Client: The target is the H/ACA RNA-protein complex protein Gar1.

Target sequence: MICLGKVSHLNTQNLAIVLAKEKVNKNTKIFDSEMKLVGRVVNIFGPVKQPYLAISANKGFRITRLVGREVYRK

Starting antibody Fv: VH: QVQLVQSGAEVKKPGASVKVSCKAFGYTFTSYFMHWVRQAPGQGLEWVGWINAVLGKTNYAQKFQGRVTMTRDTSISTAYMELSRLRSDDTAVYYCARPSPRGSGLAIWGQGTMVTVSS VL: DIQMTQSPSSVSASVGDRVTIACRASESIEDDLNWYQQRPGKAPQLLIYAATNLESGVPSRFSGSGSGTDFTLTINSLQPEDFATYYCQQDLTARWTFGGGTKLEIK

Predicted complex (target, then binder):
């Protein structure tokens, strides 16, 4: 698991926003600190080398639990 | 140069505990989980568990649940694995390993720490 | 936990041969399979990640194939340095499992 950074906040569309440490592709699976799949990247914006990620939570996952927490990729 | 350097070989009696260290060099320690894998003489690889370096959260293989404790000290980029209530069948080389930046496969391995448990 | 079964447990082959090694998962692991080489007396080395992707620095004679439950490692032109034990390993779940290994002996 590779740490992408912390969730800073939720946007108005209830997506978790992360300032990523690296380039990440749309639809990348996102995991929590326990390797549980929690969502996917649905949008990418900002600088290429340090993009902002917008993450949509999986059905039934409470995305508010990610605020202030690190997220990961495989 | 990315490298994992482990503590030296240990000889223990049954019932004792052992703590193996793994110091990371050449990368941001908190960016990757650390895994522990063991190998008994002449046997295959056996996954022991992982530790999340940021928060210290862990997951262990079922057979080690209750006997293994993984910790880390981020200030010195070092992971630890402690195995308690040692038995002769815990005799093995213990490896720490870090994932590839390209995927989850374990690309960087420590040199291994031989732990011998004998009466 | 997901069981990983390798076959054969050992194989003998000559330099220049094409060798295949099979790995089966007890349930679908999608493409979340890694292959490792371990030469005698050394730590394992990653060969293949995500079933088919060659790790950096691994010779192109190695390839991986399969998805779901059935996976294959292929060595297309066996070299003397390929004498080693090969392990598959799943990383679909939070608890990882290795196959039992396949020992490759060179005649």
């Amino acid at each position: 698991m590779i740490c992408l950074g912390k969730v800073s906040h939720l946007n108005t569309q209830n997506l978790a926003i992360v300032l990523a440490k690296e380039k990440v592709n749309k639809n990348t699976k996102i995991f929590d600190s326990e390797m549980k799949l929690v969502g996917r990247v649905v949008n990418i914006f900002g600088p290429v080398k340090q993009p902002y990620l917008a993450i949509s939570a999986n059905k039934g996952f409470r995305i508010t639990r990610l605020v202030g927490r690190e997220v990961y990729r495989k | 140069q990315v490298q994992l350097v482990q503590s030296g070989a240990e000889v223990k009696k049954p019932g004792a505990s052992v703590k193996v260290s793994c110091k990371a060099f050449g990368y941001t320690f908190t960016s990757y989980f650390m895994h522990w894998v063991r190998q008994a003489p002449g046997q295959g690889l056996e996954w022991v568990g992982w530790i999340n370096a940021v928060l210290g959260k862990t997951n262990y293989a079922q057979k080690f649940q209750g006997r293994v404790t993984m910790t880390r000290d981020t200030s010195i980029s070092t992971a630890y694995m402690e195995l308690s209530r040692l038995r002769s069948d815990d005799t093995a080389v213990y490896y720490c390993a870090r994932p590839s930046p390209r995927g989850s496969g374990l690309a960087i391995w420590g040199q291994g720490t031989m732990v011998t448990v004998s009466s | 936990d997901i069981q990983m079964t390798q076959s054969p447990s050992s194989v003998s082959a000559s330099v220049g041969d094409r060798v295949t090694i099979a790995c089966r998962a007890s349930e679908s692991i999608e493409d979340d399979l890694n292959w490792y080489q371990q030469r005698p007396g050394k730590a394992p080395q990653l060969l293949i990640y995500a079933a088919t992707n060659l790790e950096s620095g691994v010779p192109s004679r190695f390839s991986g194939s399969g998805s779901g439950t059935d996976f294959t490692l292929t060595i297309n032109s066996l070299q003397p340095e390929d004498f080693a034990t090969y392990y598959c390993q799943q990383d679909l779940t939070a608890r990882w499992t290795f196959g039992g290994g396949t020992k490759l002996e060179i005649k």

Consultant: Every structure and change in binding discussed here is a computed prediction, and none is a measurement.

Client: The first trial is P99I in the heavy chain, HC, numbering each chain sequentially. Is that variant likely to gain or lose affinity?

Consultant: It is likely to lose affinity. HC P99, in CDR-H3, only grazes the target's M1. With isoleucine there, the complex has no reliable predicted arrangement, so there are no new contacts to inspect. The larger, branched side chain may be hard to accommodate, but that is an inference. The starting sequence remains the working design.

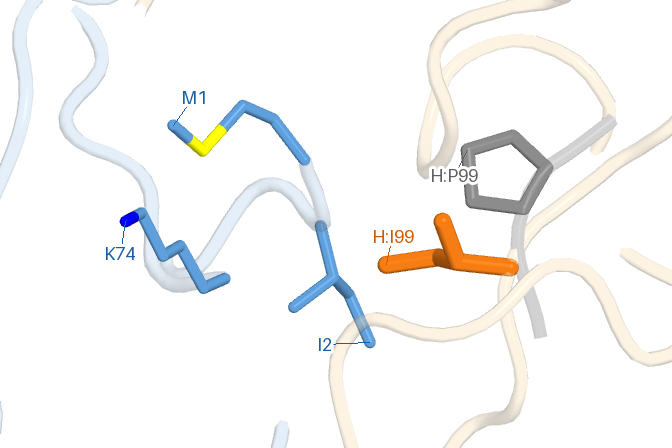
HC P99I beside target M1, I2 and K74, with the old side chain in gray, the new one in orange and target residues in blue. Here and below, any dashes link polar atoms that lie close in one sampled model; the text goes by what most predictions agree on, which may be fewer bonds.

Client: If the binder carries HC N52L, does its binding get stronger?

Consultant: No, it is predicted to weaken instead. HC N52, in CDR-H2, hydrogen bonds to the target's Y72 and to the backbone of its S33. Leucine is similar in size, but its side chain can neither donate nor accept a hydrogen bond. The variant cannot be placed with confidence, plausibly because those polar links are gone, and asparagine stays.

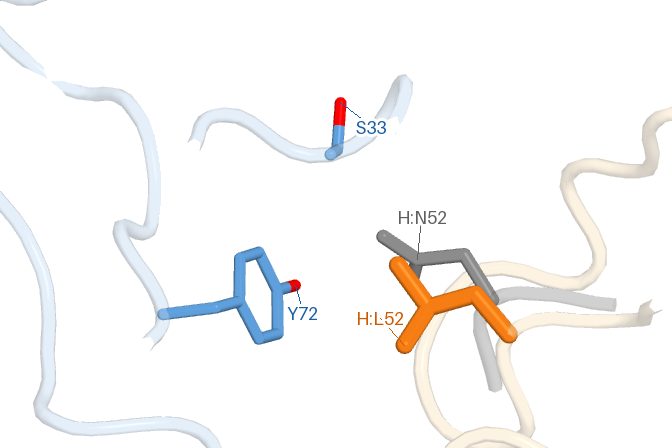
HC N52L with target S33 and Y72.

Client: Does binding survive HC P99V intact?

Consultant: Yes, it is predicted to stay about the same. Proline's faint contact with target M1 gives way to valine resting against target I2. Valine is one carbon smaller than isoleucine, which suggests that this spot has room for a compact side chain and little more. The new contact brings no clear advantage, so the working design keeps proline.

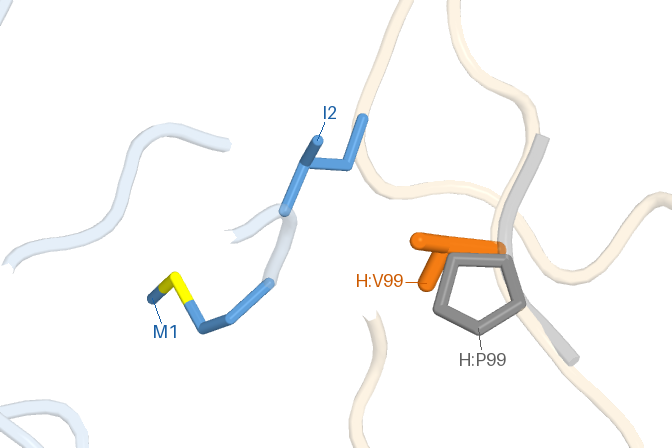
HC P99V with target M1 and I2.

Client: Should I expect HC F33G to gain or lose affinity?

Consultant: Expect it to lose affinity. HC F33, in CDR-H1, forms a backbone-to-backbone hydrogen bond with target M1 and lies against the target's M1, S33, M35 and Y72. Glycine removes the ring and makes the backbone more flexible, and either could contribute. No dependable bound structure emerges, and the substitution is dropped.

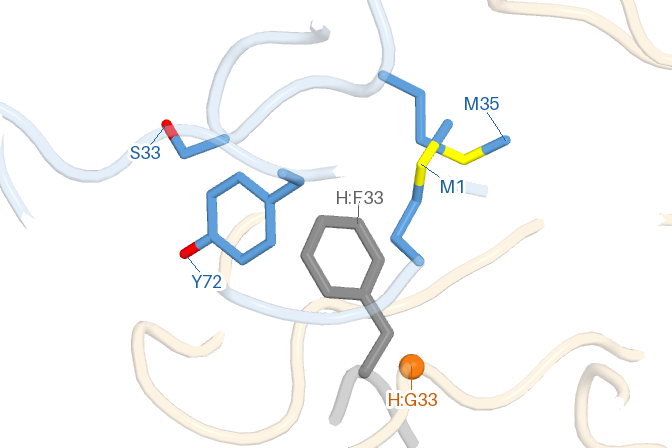
HC F33G with target M1, S33, M35 and Y72.

Client: Turning to the light chain, LC, would A94I strengthen binding?

Consultant: No, the prediction is weaker binding. LC A94, in CDR-L3, just brushes the target's E34 and M35. A larger hydrophobic residue might seem a natural partner for methionine, but the isoleucine variant has no trustworthy placement on the target. I infer that a light contact need not mean spare room. Alanine stays.

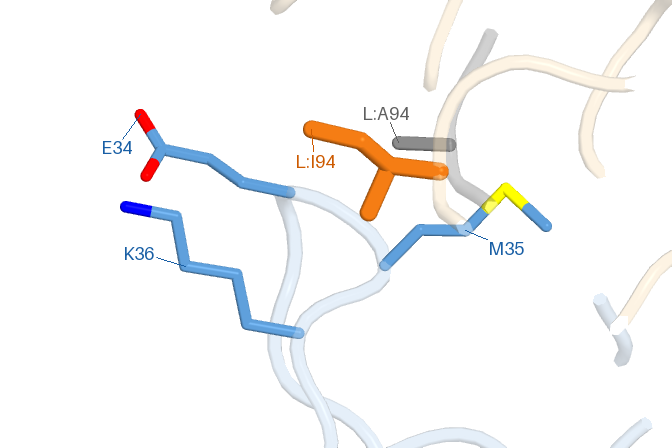
LC A94I with target E34, M35 and K36.

Client: Does binding hold up under HC V54L?

Consultant: Yes, and it is predicted to improve. This CDR-H2 residue sits against target E70 both as valine and as leucine, so the contacts alone do not explain the gain. Glutamate has a nonpolar stretch before its charged tip, and leucine's longer reach may cover it more snugly. HC V54L enters the working design.

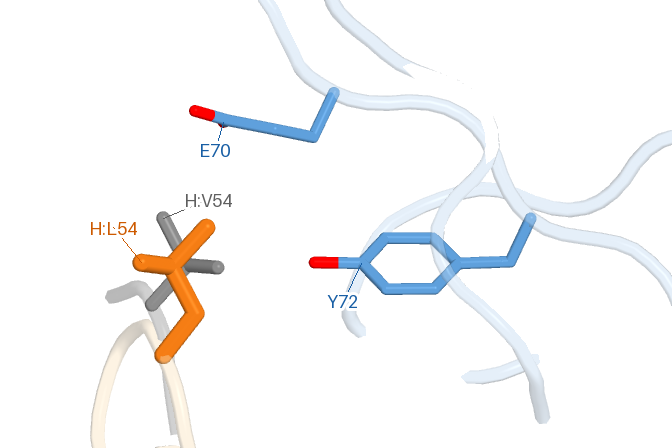
HC V54L with target E70 and Y72.

Client: On that background, is HC P101E likely to raise or lower affinity?

Consultant: Likely neither, as predicted affinity holds. HC P101, in CDR-H3, makes a backbone hydrogen bond to target R73, and glutamate keeps it. An acid near an arginine might suggest a salt bridge, but none appears. The interaction seems to depend on the main chain, and the working design retains proline.

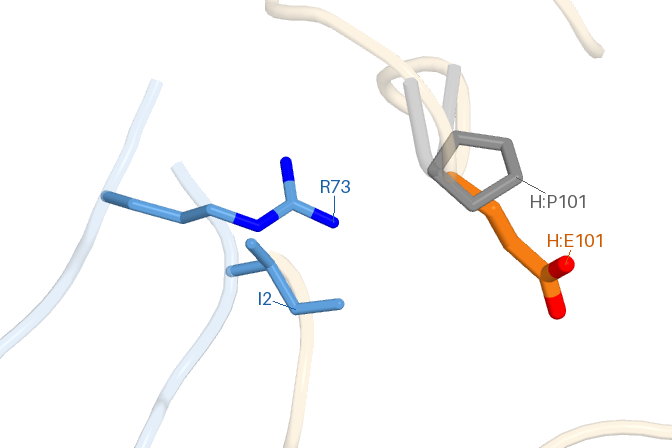
HC P101E with target I2 and R73.

Client: If the binder carries LC W96F, does it bind more strongly?

Consultant: Yes, modelled binding gets stronger. In the working design, LC W96 in CDR-L3 makes only marginal contact with target M35, whereas phenylalanine settles against it. Aromatic rings pair well with methionine's flexible, sulfur-containing side chain, and the smaller ring apparently fits this one better. LC W96F is carried forward alongside HC V54L.

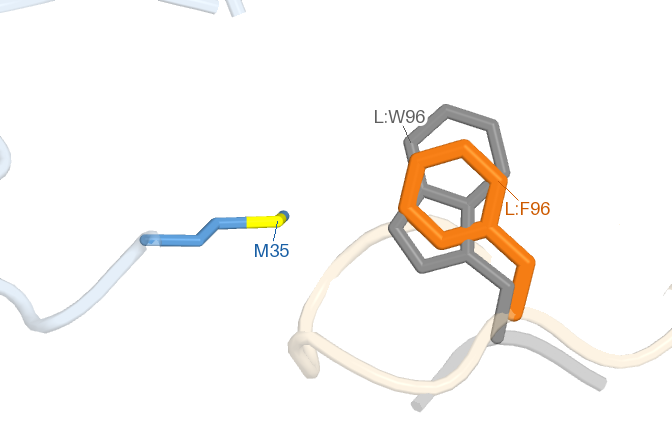
LC W96F with target M35.

Client: Does binding come through HC L55A intact?

Consultant: Yes, and the prediction improves. HC L55, in CDR-H2, skims the target's S33, E70 and Y72, while alanine keeps only a faint touch on S33. The new contacts appear at its neighbors: HC N52 now also leans against target Y72, and HC K57 forms a salt bridge with target E34. Trimming a bulky side chain that contributes little may let the rest of the loop sit better. HC L55A joins the working design.

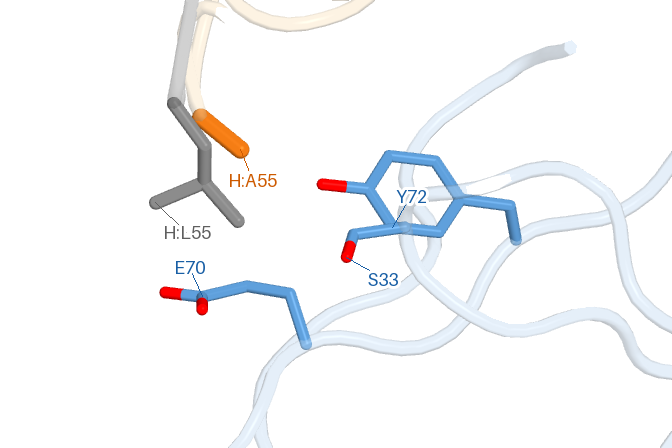
HC L55A with target S33, E70 and Y72.

Client: Which way is affinity likely to move with HC G103L?

Consultant: It is expected to fall. HC G103, in CDR-H3, lies at the edge of contact with the target's I2, R73 and K74. Leucine loses the touch on I2 and gets no firmer hold on the other two, although HC R102 gains a backbone hydrogen bond to target R73. Those contacts do not clearly explain the loss. Glycine may allow a loop shape that leucine disfavors, and it stays.

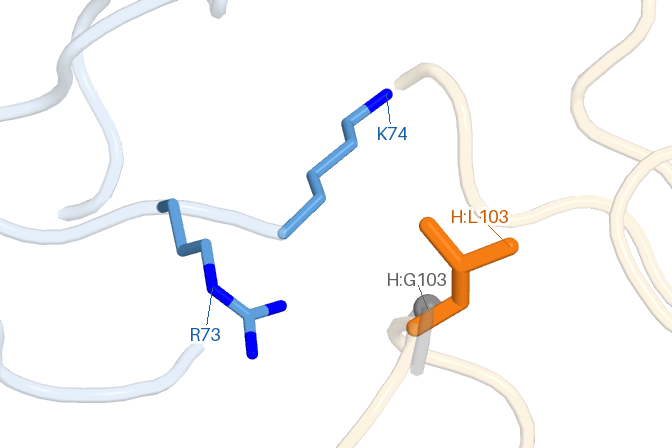
HC G103L with target R73 and K74.

Client: Would LC A94M make binding tighter?

Consultant: No, computed binding weakens. In the working design, LC A94 now rests against target M35. Methionine keeps that contact and reaches target K36, and LC L92 gains a backbone hydrogen bond to target K74, but the salt bridge between HC K57 and target E34 disappears. That loss may not be the cause. Since isoleucine also fares worse here, the simpler inference is that extra bulk disturbs the surrounding fit. Alanine is retained.

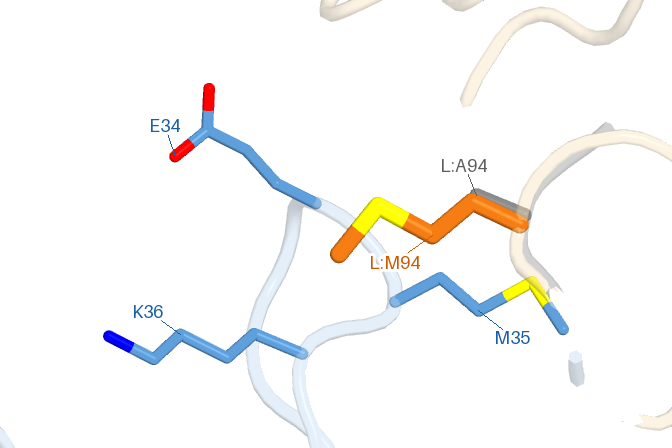
LC A94M with target E34, M35 and K36.

Client: Is binding preserved with HC T30S?

Consultant: Yes, it is predicted to remain intact. HC T30, by the CDR-H1 loop, scarcely reaches target C3, and serine has no consistent contact with the target. Removing a methyl group from such a peripheral residue seems to matter little. With no gain, the working design keeps threonine.

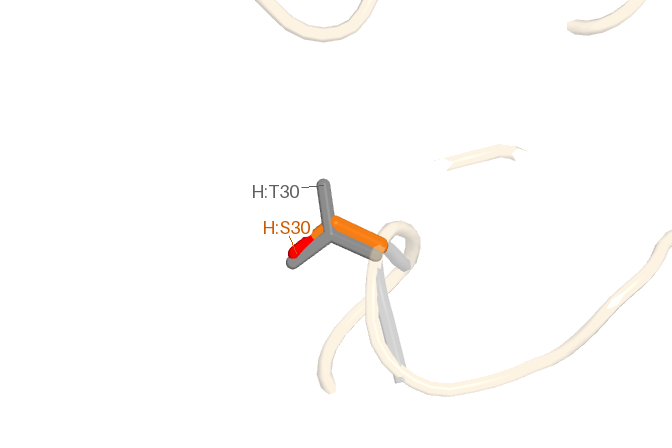
HC T30S, with no target residue close enough to be drawn.

Client: Does HC R102Q stand to gain or lose affinity?

Consultant: Neither, according to the prediction. Arginine and glutamine at this CDR-H3 position both make only glancing contact with target R73, so removing the positive charge changes little locally. The salt bridge from HC K57 to target E34 is lost without an evident penalty, which cautions against giving it much weight in the earlier trials. Arginine stays.

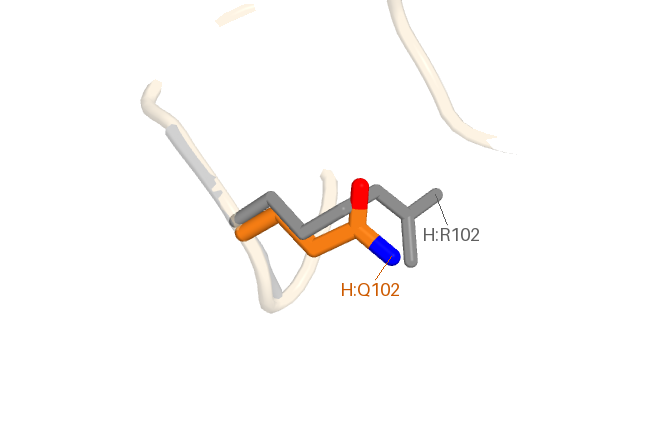
HC R102Q, with no target residue near enough to be shown.

Client: If the binder carries HC F33D, does binding strengthen?

Consultant: No, it is predicted to become far weaker. In the working design, HC F33 lies against the target's M1 and Y72 and keeps its backbone hydrogen bond with M1. The aspartate variant yields no credible bound structure. Aspartate probably both gives up the ring's packing and puts a charge in a largely nonpolar spot. Together with the glycine trial, this argues for a large hydrophobic side chain, and phenylalanine is kept.

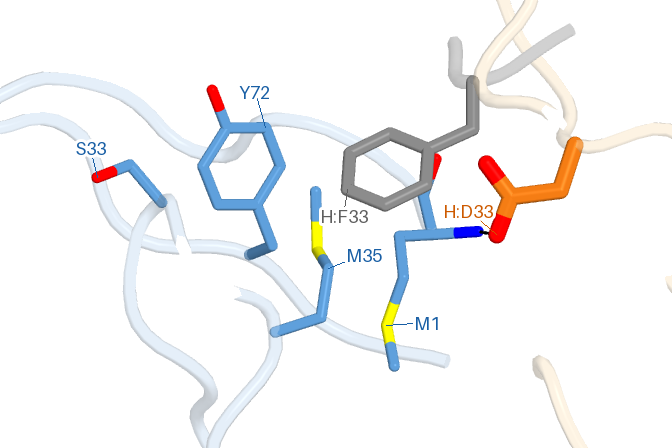
HC F33D with target M1, S33, M35 and Y72.

Client: Does binding survive HC N52R?

Consultant: No, predicted binding weakens sharply. HC N52 now nestles against target Y72 as well as hydrogen bonding to it and to the backbone of target S33. With arginine, the placement of the binder becomes uncertain. Arginine can donate hydrogen bonds, but it is much longer and charged. Since leucine also loses ground, the site appears to need both small size and polarity, so asparagine remains.

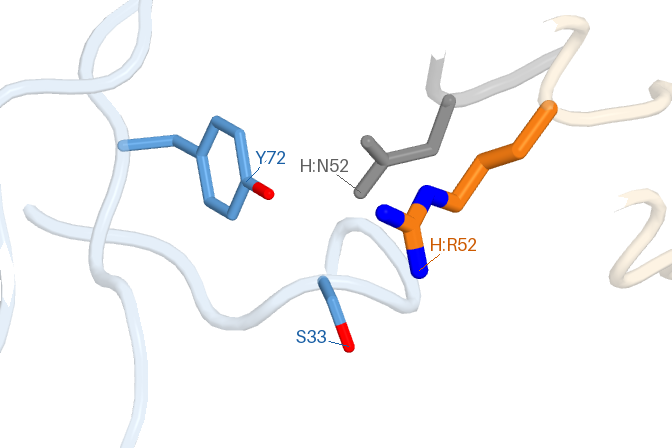
HC N52R with target S33 and Y72.

Client: Is HC P101W likely to gain or lose affinity?

Consultant: Likely neither, with affinity expected to hold. Tryptophan keeps the backbone hydrogen bond to target R73, just as proline and glutamate do, and its large ring adds no packing. The salt bridge between HC K57 and target E34 again goes missing at no clear cost. Such different side chains faring alike suggests that the backbone does the work here. The substitution is not carried forward.

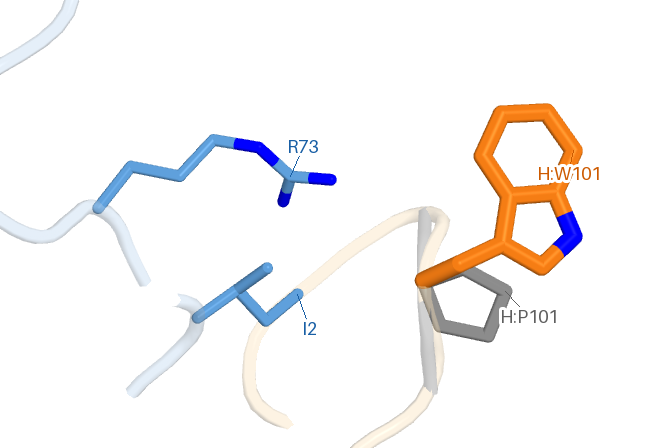
HC P101W with target I2 and R73.

Client: Which design comes out best overall?

Consultant: It is the working design with HC V54L, HC L55A and LC W96F. It is predicted to bind far better than the start, and its modelled interface is a confident one.

Final sequence: VH: QVQLVQSGAEVKKPGASVKVSCKAFGYTFTSYFMHWVRQAPGQGLEWVGWINALAGKTNYAQKFQGRVTMTRDTSISTAYMELSRLRSDDTAVYYCARPSPRGSGLAIWGQGTMVTVSS VL: DIQMTQSPSSVSASVGDRVTIACRASESIEDDLNWYQQRPGKAPQLLIYAATNLESGVPSRFSGSGSGTDFTLTINSLQPEDFATYYCQQDLTARFTFGGGTKLEIK

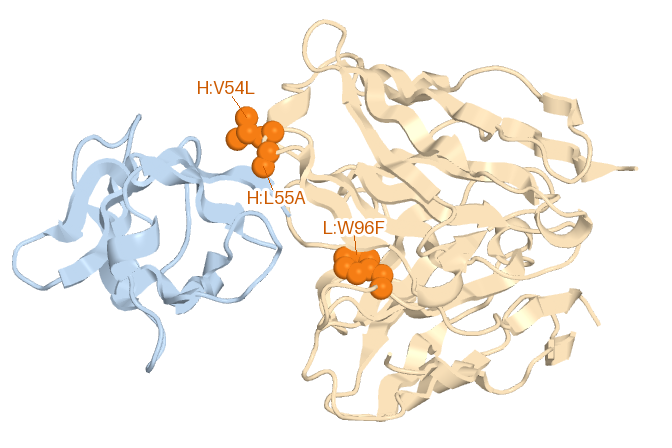
The whole final complex, with the target in pale blue, the binder in pale orange and the side chains from HC V54L, HC L55A and LC W96F as orange spheres.

Client: What does this target want from a binder?

Consultant: The predictions favor an aromatic ring at HC 33 against the target's M1 and Y72, and a compact amide at HC 52 that hydrogen bonds to target Y72 and the S33 backbone. Every replacement tried at these positions fares worse, the charged ones by far.

Around them, HC S31, HC P101 and LC D91 make backbone hydrogen bonds to the target's C3, R73 and K74, respectively. HC Y32, W50 and S104 lie against the target's I2, E34 and K74, while the acidic LC E30 and D32 pair with the target's K29 and K74. Of these binder positions, only HC 101 is varied, so the importance of the others rests on the modelled structure alone.

The predicted gains come from adjusting the size of hydrophobic side chains: leucine at HC 54 against target E70, a small alanine beside it at HC 55, and phenylalanine at LC 96 against target M35. The predictions disfavor added bulk at LC 94 and HC 103, and at HC 99 they tolerate valine but not isoleucine. The substitutions tried at HC 30, 101 and 102 make little difference, probably because those side chains hardly engage the target.